# Tuning a nanobody against an anti-sigma factor antagonist

A lysine sits on a helix of our target, an anti-sigma factor antagonist, putting a positive charge beside a patch of leucines, isoleucines and glycines. That patch and its polar rim are the site our nanobody faces.

The target: MDIKVNTREIAGNAQAVEVQGEIDVYTSPRVKETINELIEKGHYHLVINLEGVRYIDSTGLGVLIGALKKVREHSGRILLICTNRQIERIFNITGLVKIFEIFKDEEEAVKVLAPAG

The starting nanobody: QVQLVESGGGLVQAGDSLRVSCAGSGFPFDEYMLGWFRQAPGKEREFVASIYEEVFEEYADSVRGRFTISRDNAESMMYLQMNSLKPEDTAVYYCAAVEGFPMYFKLEEAYEYWGQGTQVTVSS

In silico complex, binder last:
């Protein structure tokens, strides 16, 4: 039920969003709010680090997909960092691997994140 | 009160196209996963297509490449464009809605709200 969400600037004019805990109906509003605040400030290239996430439910998946829609409206990208095999399995079962770019670490994600300027 | 109302069904010939629509009201339409299911005579209701946030679409294998799901959140409408119709597509078509992104969205049990259905009949 507890969640920690931290943000920081990274290379490529991008923002990292680091999430620790469980993403569910009770905690997903905090994740959604953090992402939306970054987008409102003009940050459309996000690296969402899910390495610390032990569980994600339907509400949490909806938050990630909603964020993807919002950044794409501004020609932005969302890159996910995920090493937890149970979470990876959810993305495979749902077919979300078709729309999300998933990496094993931040360095690999930053390499593919082309800076706009 | 949540309502889903399908329309646009009818009689068509094999090879024809038809678009069915679903009007939604009484819920935050843009925050919901929307789906189409169908039920042929003597068969169980089966998944046809689903859409979430205009960035995720999925289709049953039997309709992939022939049917296209879409949504217009401003008008609270969902559509199913059905091309190259076959007699096997004859069924009552239902729209469905659920909040969030359920893992097993191809199962009818994942959906909370349902329309009354619209009949599509494809003759040879």
């Amino acid at each position: 039920m507890d969640i920690k969400v931290n943000t920081r600037e990274i290379a490529g004019n991008a923002q990292a969003v680091e999430v620790q805990g469980e993403i569910d109906v009770y905690t997903s509003p905090r994740v959604k709010e953090t992402i939306n605040e970054l987008i409102e400030k003009g940050h459309y290239h996000l690296v969402i680090n899910l390495e610390g996430v032990r569980y994600i439910d339907s509400t949490g998946l909806g938050v990630l997909i909603g964020a993807l829609k919002k950044v794409r409206e501004h020609s932005g990208r969302i890159l996910l960092i995920c090493t937890n095999r149970q979470i990876e399995r959810i993305f495979n079962i749902t077919g979300l691997v078709k729309i999300f770019e998933i990496f094993k670490d931040e360095e690999e994600a930053v390499k593919v994140l082309a800076p706009a300027g | 009160q949540v309502q889903l109302v399908e329309s646009g069904g009818g009689l068509v010939q094999a090879g024809d196209s038809l678009r069915v629509s679903c009007a939604g009201s009484g819920f935050p339409f843009d925050e919901y996963m929307l789906g189409w299911f169908r039920q042929a005579p003597g068969k169980e209701r089966e998944f046809v297509a689903s859409i979430y946030e205009e960035v995720f679409e999925e289709y049953a294998d039997s309709v992939r490449g022939r049917f296209t799901i879409s949504r217009d959140n401003a008008e609270s409408m969902m559509y199913l464009q059905m091309n190259s119709l076959k007699p096997e597509d004859t069924a009552v078509y239902y729209c469905a809605a659920v909040e969030g992104f359920p893992m097993y969205f191809k199962l009818e049990e994942a959906y909370e709200y349902w329309g009354q259905g619209t009949q599509v009949t494809v003759s040879s």

Numbering runs sequentially along each chain, not by an antibody scheme. All structures and outcomes here are model predictions, and experiments might show different effects on binding.

At the start, the nanobody's CDR2 loop lies against target I65, K69, L96 and I99, while CDR3 covers L61, I65, I90, T94 and L96. Each mutant is compared with the parent, the best design so far. Swaps are always in the nanobody.

## 1. What does methionine do at position 101?

F101->M in CDR3 leaves predicted binding about the same, so the parent stays. Like the phenylalanine, methionine rests on target L61, I65, T94 and L96, and it adds a hydrogen bond between its backbone and that of S58. A flexible, greasy chain seems able to stand in for the ring.

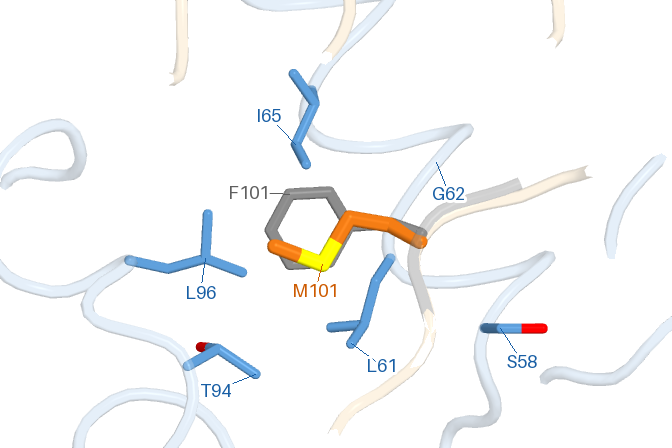
F101->M beside target L61, I65, T94 and L96, with the old side chain gray, the new one orange and target residues blue. These views use one predicted model apiece and draw its polar contacts as dashes; only those that persist from model to model count as bonds in the text.

## 2. How do tryptophan at 54 and threonine at 105 fare?

E54->W with F105->T makes a far poorer predicted binder, with no reliable placement on the target. In the parent, E54 forms a salt bridge with target K69 and F105 leans on T94. One swap removes a charge and the other a ring, and either could be responsible.

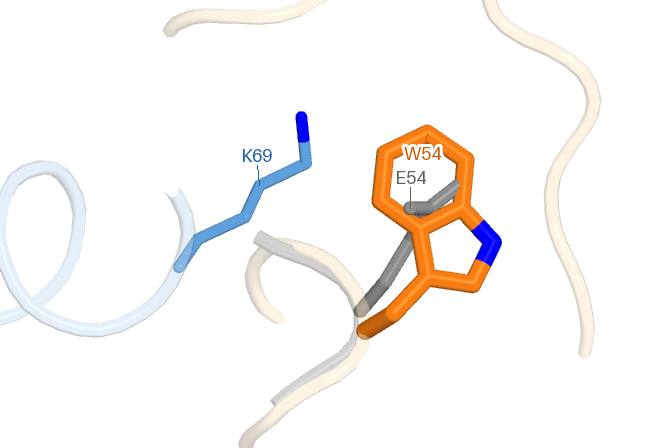
E54->W next to target K69.

## 3. What if CDR2's hydrophobic side chains are reshaped?

With V55->I and F56->L, the modelled interaction hardly changes, and neither swap is kept. Valine touched only target K69, whereas the longer isoleucine also reaches I65, L68 and I99. Leucine keeps I99 but loses L96. Meanwhile, nanobody M103 trades T94 for D57, and both it and F101 gain backbone hydrogen bonds to S58. The gains and losses may cancel.

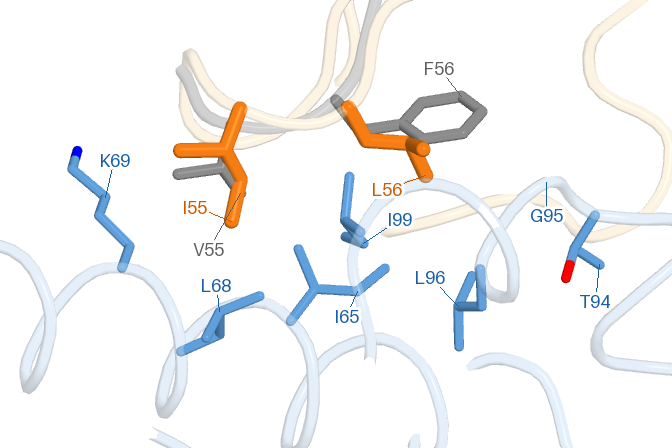
V55->I and F56->L among target I65, L68, K69, L96 and I99.

## 4. What happens with glycine at 52?

The modelled interaction gets much weaker with Y52->G, and the pose becomes uncertain. This CDR2 tyrosine lies over target G62 and I65. Because G62 has no side chain, it leaves room for a ring against the helix, and a second glycine presumably leaves that space empty.

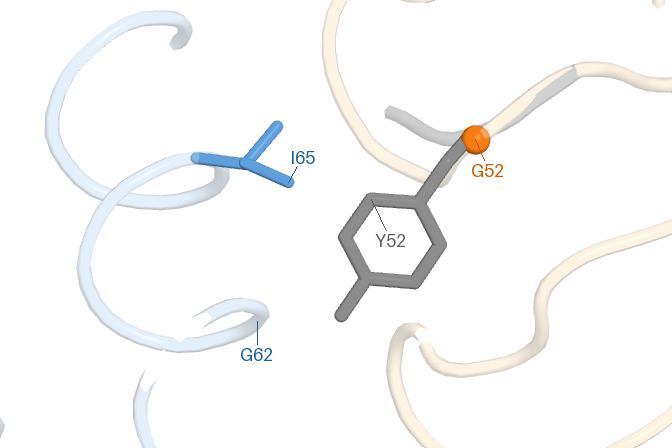
Y52->G laid onto the parent's pose, by target G62 and I65.

## 5. How about tyrosine at 55 and arginine at 101?

V55->Y plus F101->R is a much poorer predicted binder that finds no dependable pose. Arginine brings a charge to where F101 covered target L61, I65 and L96, and tyrosine adds bulk where valine met K69. Both are plausible costs.

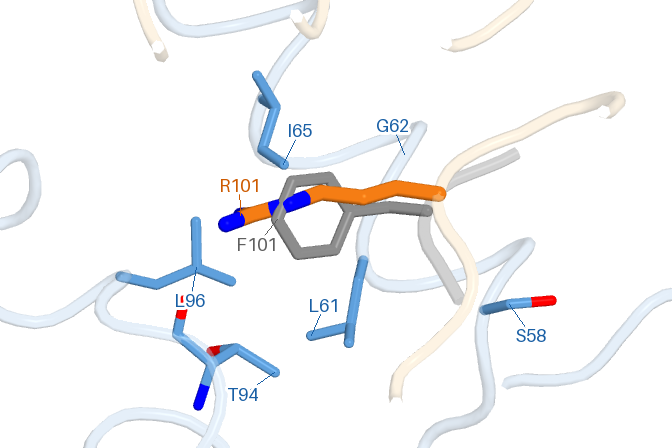
F101->R laid onto the parent's pose, near target L61, I65, T94 and L96.

## 6. And isoleucine at 55 with glycine at 101?

Pairing V55->I with F101->G sharply weakens the modelled interaction and leaves its geometry unresolved. V55->I was tolerated in mutant 3, albeit with a different partner. Suspicion therefore falls on glycine, which has nothing to lay on the target's hydrophobic patch.

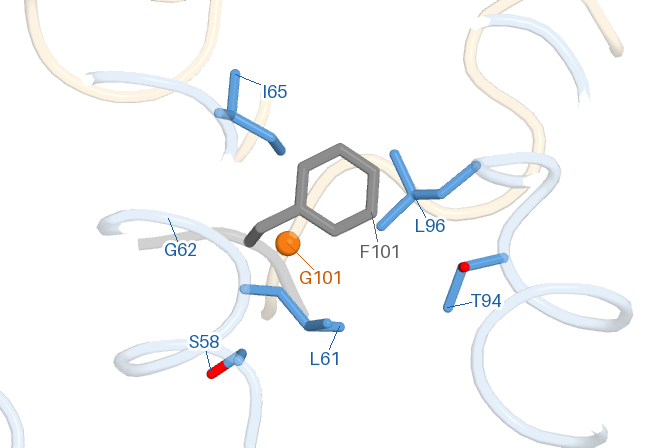
F101->G facing target L61, I65, T94 and L96.

## 7. What does serine do at 52?

Y52->S gives a far poorer predicted binder, again without a trustworthy pose. Serine retains a hydroxyl but is probably too short to cover target G62 and I65. Together with the glycine result, this suggests that tyrosine's ring is what counts.

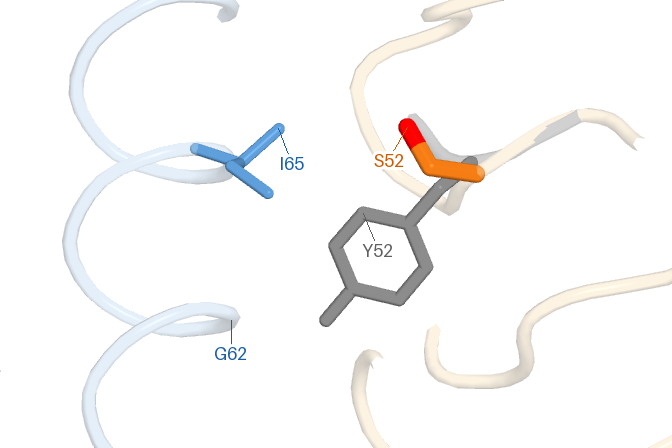
Y52->S laid onto the parent's pose, by target G62 and I65.

## 8. What about tryptophan at 52 and asparagine at 56?

Predicted binding drops steeply with Y52->W and F56->N, and no clear docking emerges. Tryptophan may be too large for tyrosine's place over target G62 and I65, or polar asparagine may be a poor match for L96 and I99, where F56 sat. The pair cannot tell us which.

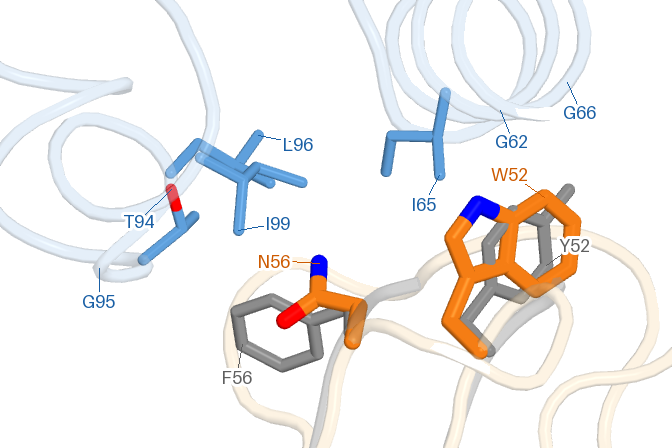
Y52->W and F56->N laid onto the parent's pose, near target G62, I65, L96 and I99.

## 9. How does serine fare at 101?

F101->S makes the modelled interaction far weaker, with no settled pose. This swap comes alone, so the loss belongs to position 101. A small polar group likely cannot cover target L61, I65, T94 and L96 as phenylalanine and methionine do.

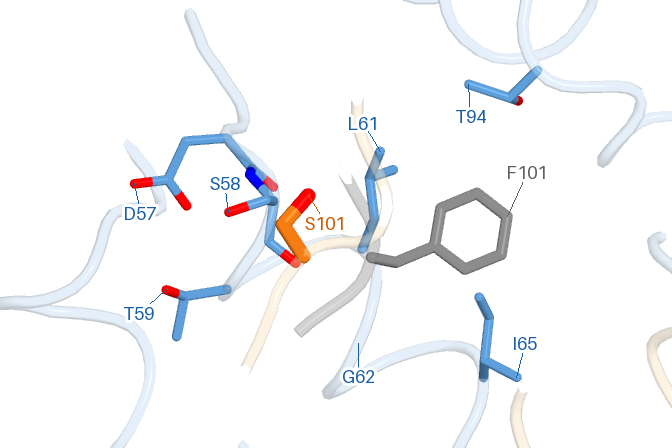
F101->S laid onto the parent's pose, near target S58, L61, I65 and T94.

## 10. What does reversing the charge at 99 do?

E99->R in CDR3 strengthens the modelled interaction, and this mutant becomes the parent. The glutamate had no consistent contact with the target, and arginine only grazes S58, so contacts do not explain the gain. An effect on loop shape or overall charge is possible.

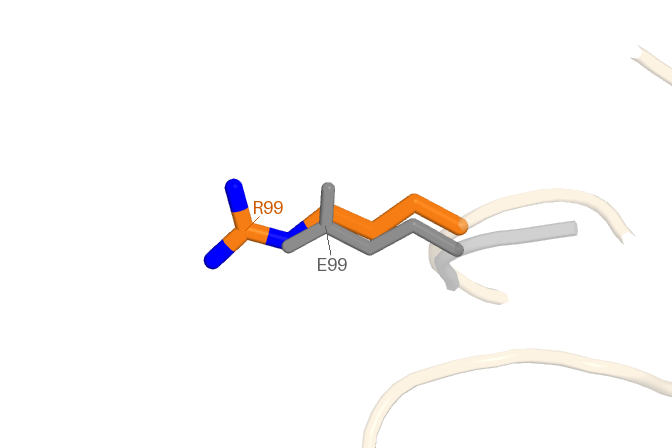
E99->R, with no target residue close enough to draw.

## 11. What happens with leucine at 104?

Y104->L is a poorer predicted binder and is dropped. In the new parent, this CDR3 tyrosine rests against target I93. Leucine makes no lasting contact, and nanobody M103 loses I93 too, suggesting that the ring also helps position its neighbor.

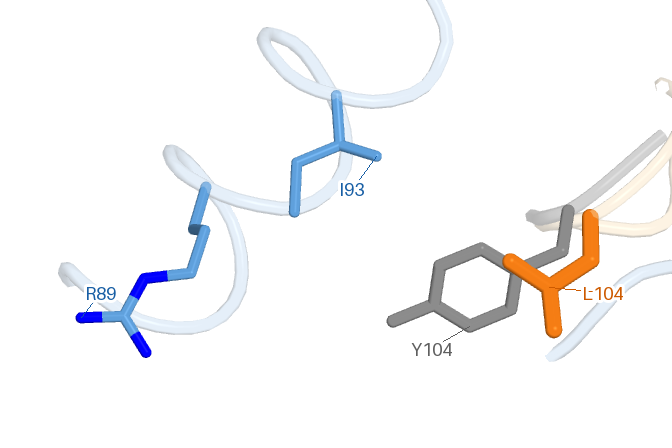
Y104->L near target R89 and I93.

## 12. How do threonine at 52 and asparagine at 101 work together?

Y52->T with F101->N leaves the modelled interaction much weaker and the pose in doubt. Both parent rings press on target I65, and both give way to small polar groups. That agrees with the serine swaps, though the blame cannot be divided here.

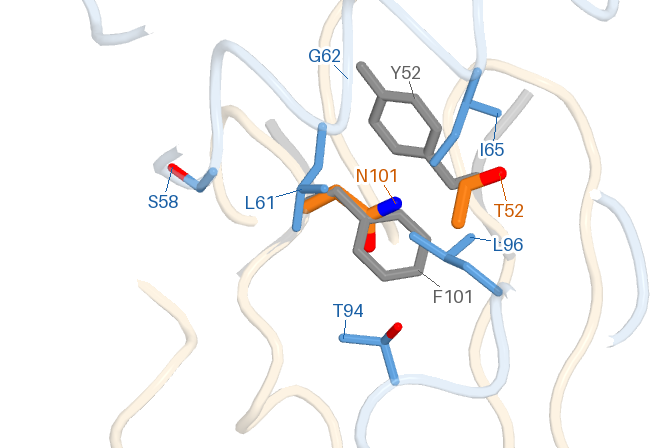
Y52->T and F101->N laid onto the parent's pose, around target L61, G62 and I65.

## 13. What about aspartate at 53 and leucine at 56?

E53->D and F56->L yield a far poorer predicted binder with no convincing pose. E53 lies along target I65 and G66 and forms a salt bridge with K69, which the shorter aspartate may struggle to match. F56->L was tolerated in mutant 3, but there V55->I may have compensated, so neither swap is cleared.

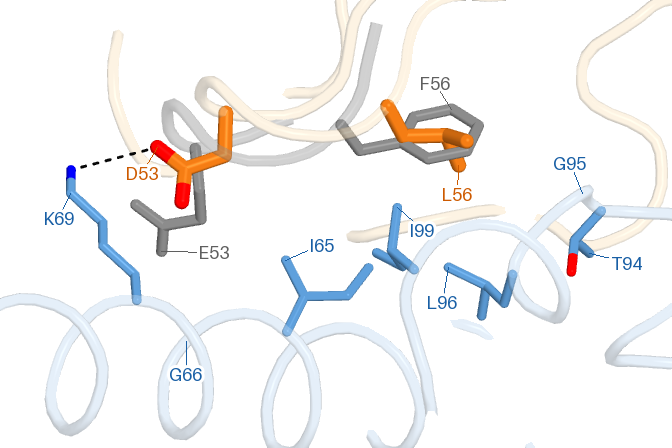
E53->D and F56->L near target I65, G66, K69, L96 and I99.

## 14. What does methionine at 101 do alongside R99?

F101->M again makes little difference to predicted binding, and phenylalanine stays. Either residue covers target L61, I65, T94 and L96, and this time both make the backbone hydrogen bond to S58.

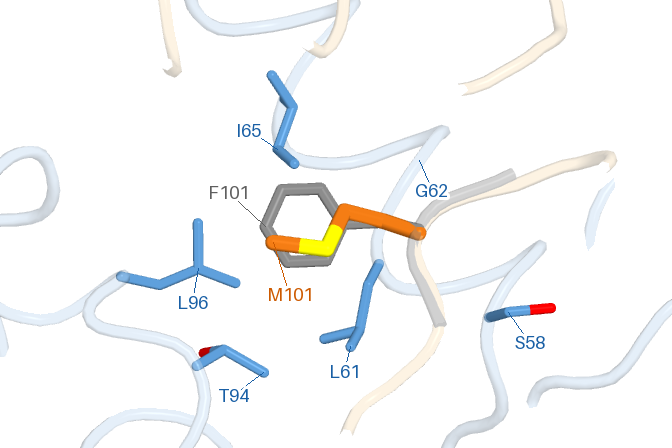
F101->M beside target S58, L61, I65, T94 and L96.

## 15. What do aspartates at 54 and 100 bring?

E54->D with G100->D is a better predicted binder, and both swaps carry forward. D54 preserves the salt bridge to target K69. Where G100 only brushed S58, D100 sits against S58 and T59 and hydrogen-bonds to T59. Nanobody E53 loses touch with G66. The new polar contact is a tempting explanation, but neither swap is tested alone.

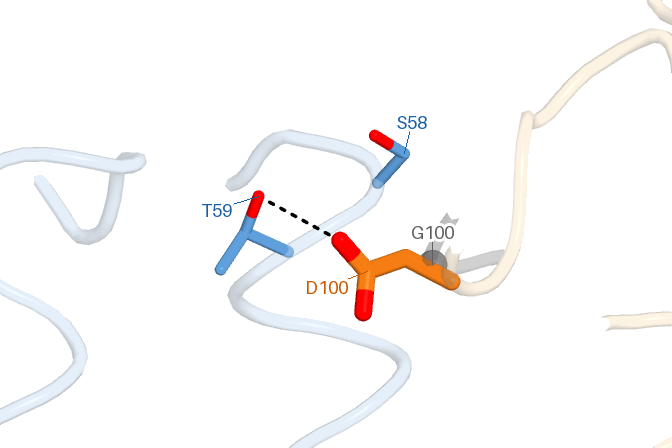
G100->D beside target S58 and T59.

## 16. What if position 58 loses its charge?

The modelled interaction gets weaker with E58->Q, so the parent stands. This CDR2 glutamate forms a salt bridge with target K98, while neutral glutamine only skims T94, G95 and K98. Nanobody D100 also loses S58 and T59, and new contacts from E53, F101 and M103 do not make up the difference. The acid may matter all the more because framework R64 puts a like charge near K98.

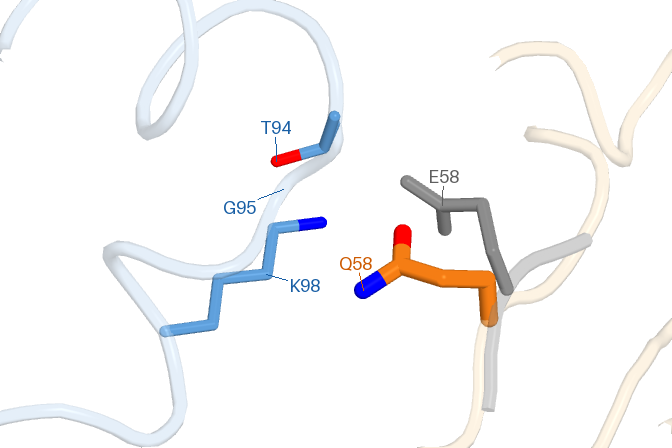
E58->Q near target T94, G95 and K98.

## 17. How does leucine fare at 101?

F101->L is a much poorer predicted binder, with no credible pose. Hydrophobicity alone, then, seems insufficient. Branched leucine may lack the reach or shape that lets phenylalanine and methionine span target L61, I65, T94 and L96.

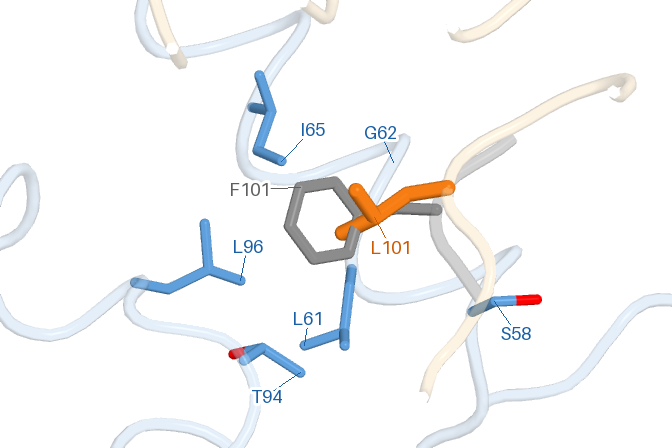
F101->L facing target L61, I65, T94 and L96.

## 18. What does serine do in place of proline 102?

With P102->S in CDR3, the modelled interaction gets stronger, and the swap is kept. Both residues merely brush target S58, but their surroundings change. Nanobody F101 gains G62, and M103 gains D57 and a backbone hydrogen bond to S58. Y52 loses G62, and D100 loses its S58 contact and T59 hydrogen bond. Removing proline's constraint may let the loop settle differently.

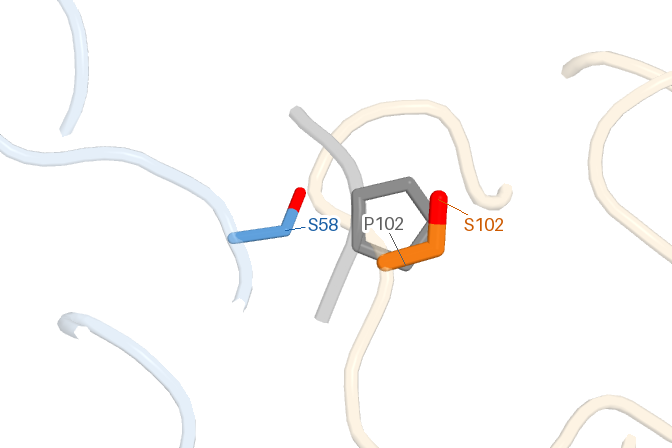
P102->S beside target S58.

## What does this target want?

The best design carries E54->D, E99->R, G100->D and P102->S. It is a far better predicted binder than the start, and its interface is modelled with confidence.

Its sequence: QVQLVESGGGLVQAGDSLRVSCAGSGFPFDEYMLGWFRQAPGKEREFVASIYEDVFEEYADSVRGRFTISRDNAESMMYLQMNSLKPEDTAVYYCAAVRDFSMYFKLEEAYEYWGQGTQVTVSS

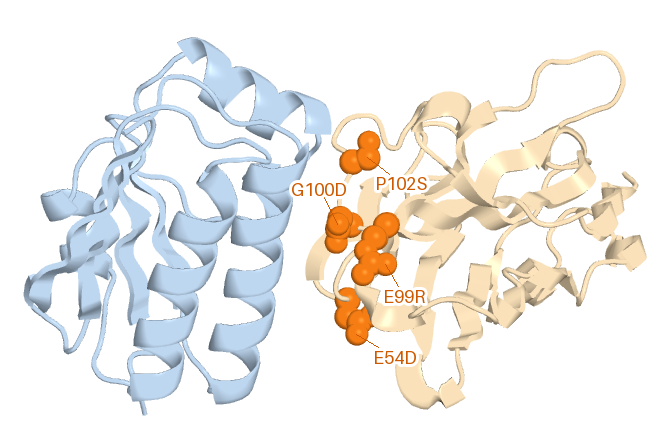
The final complex, with the target pale blue, the nanobody pale orange and side chains that differ from the start as orange spheres.

The predictions favor large hydrophobic side chains over target L61, G62 and I65, supplied by nanobody Y52 and F101. Methionine also served at 101 in earlier parents. Around them, V55 meets K69, F56 covers L96 and I99, M103 lies against D57, S58 and L61, and F105 rests on T94. Tyrosine is preferred to leucine at 104.

At the rim, they favor acids facing the target's lysines: E53 and D54 by K69, and E58 by K98. They also favor arginine at 99 and serine at 102, whose benefits appear indirect.

The predictions argue against small residues at 52, small polar residues or leucine at 101, and neutralizing E58.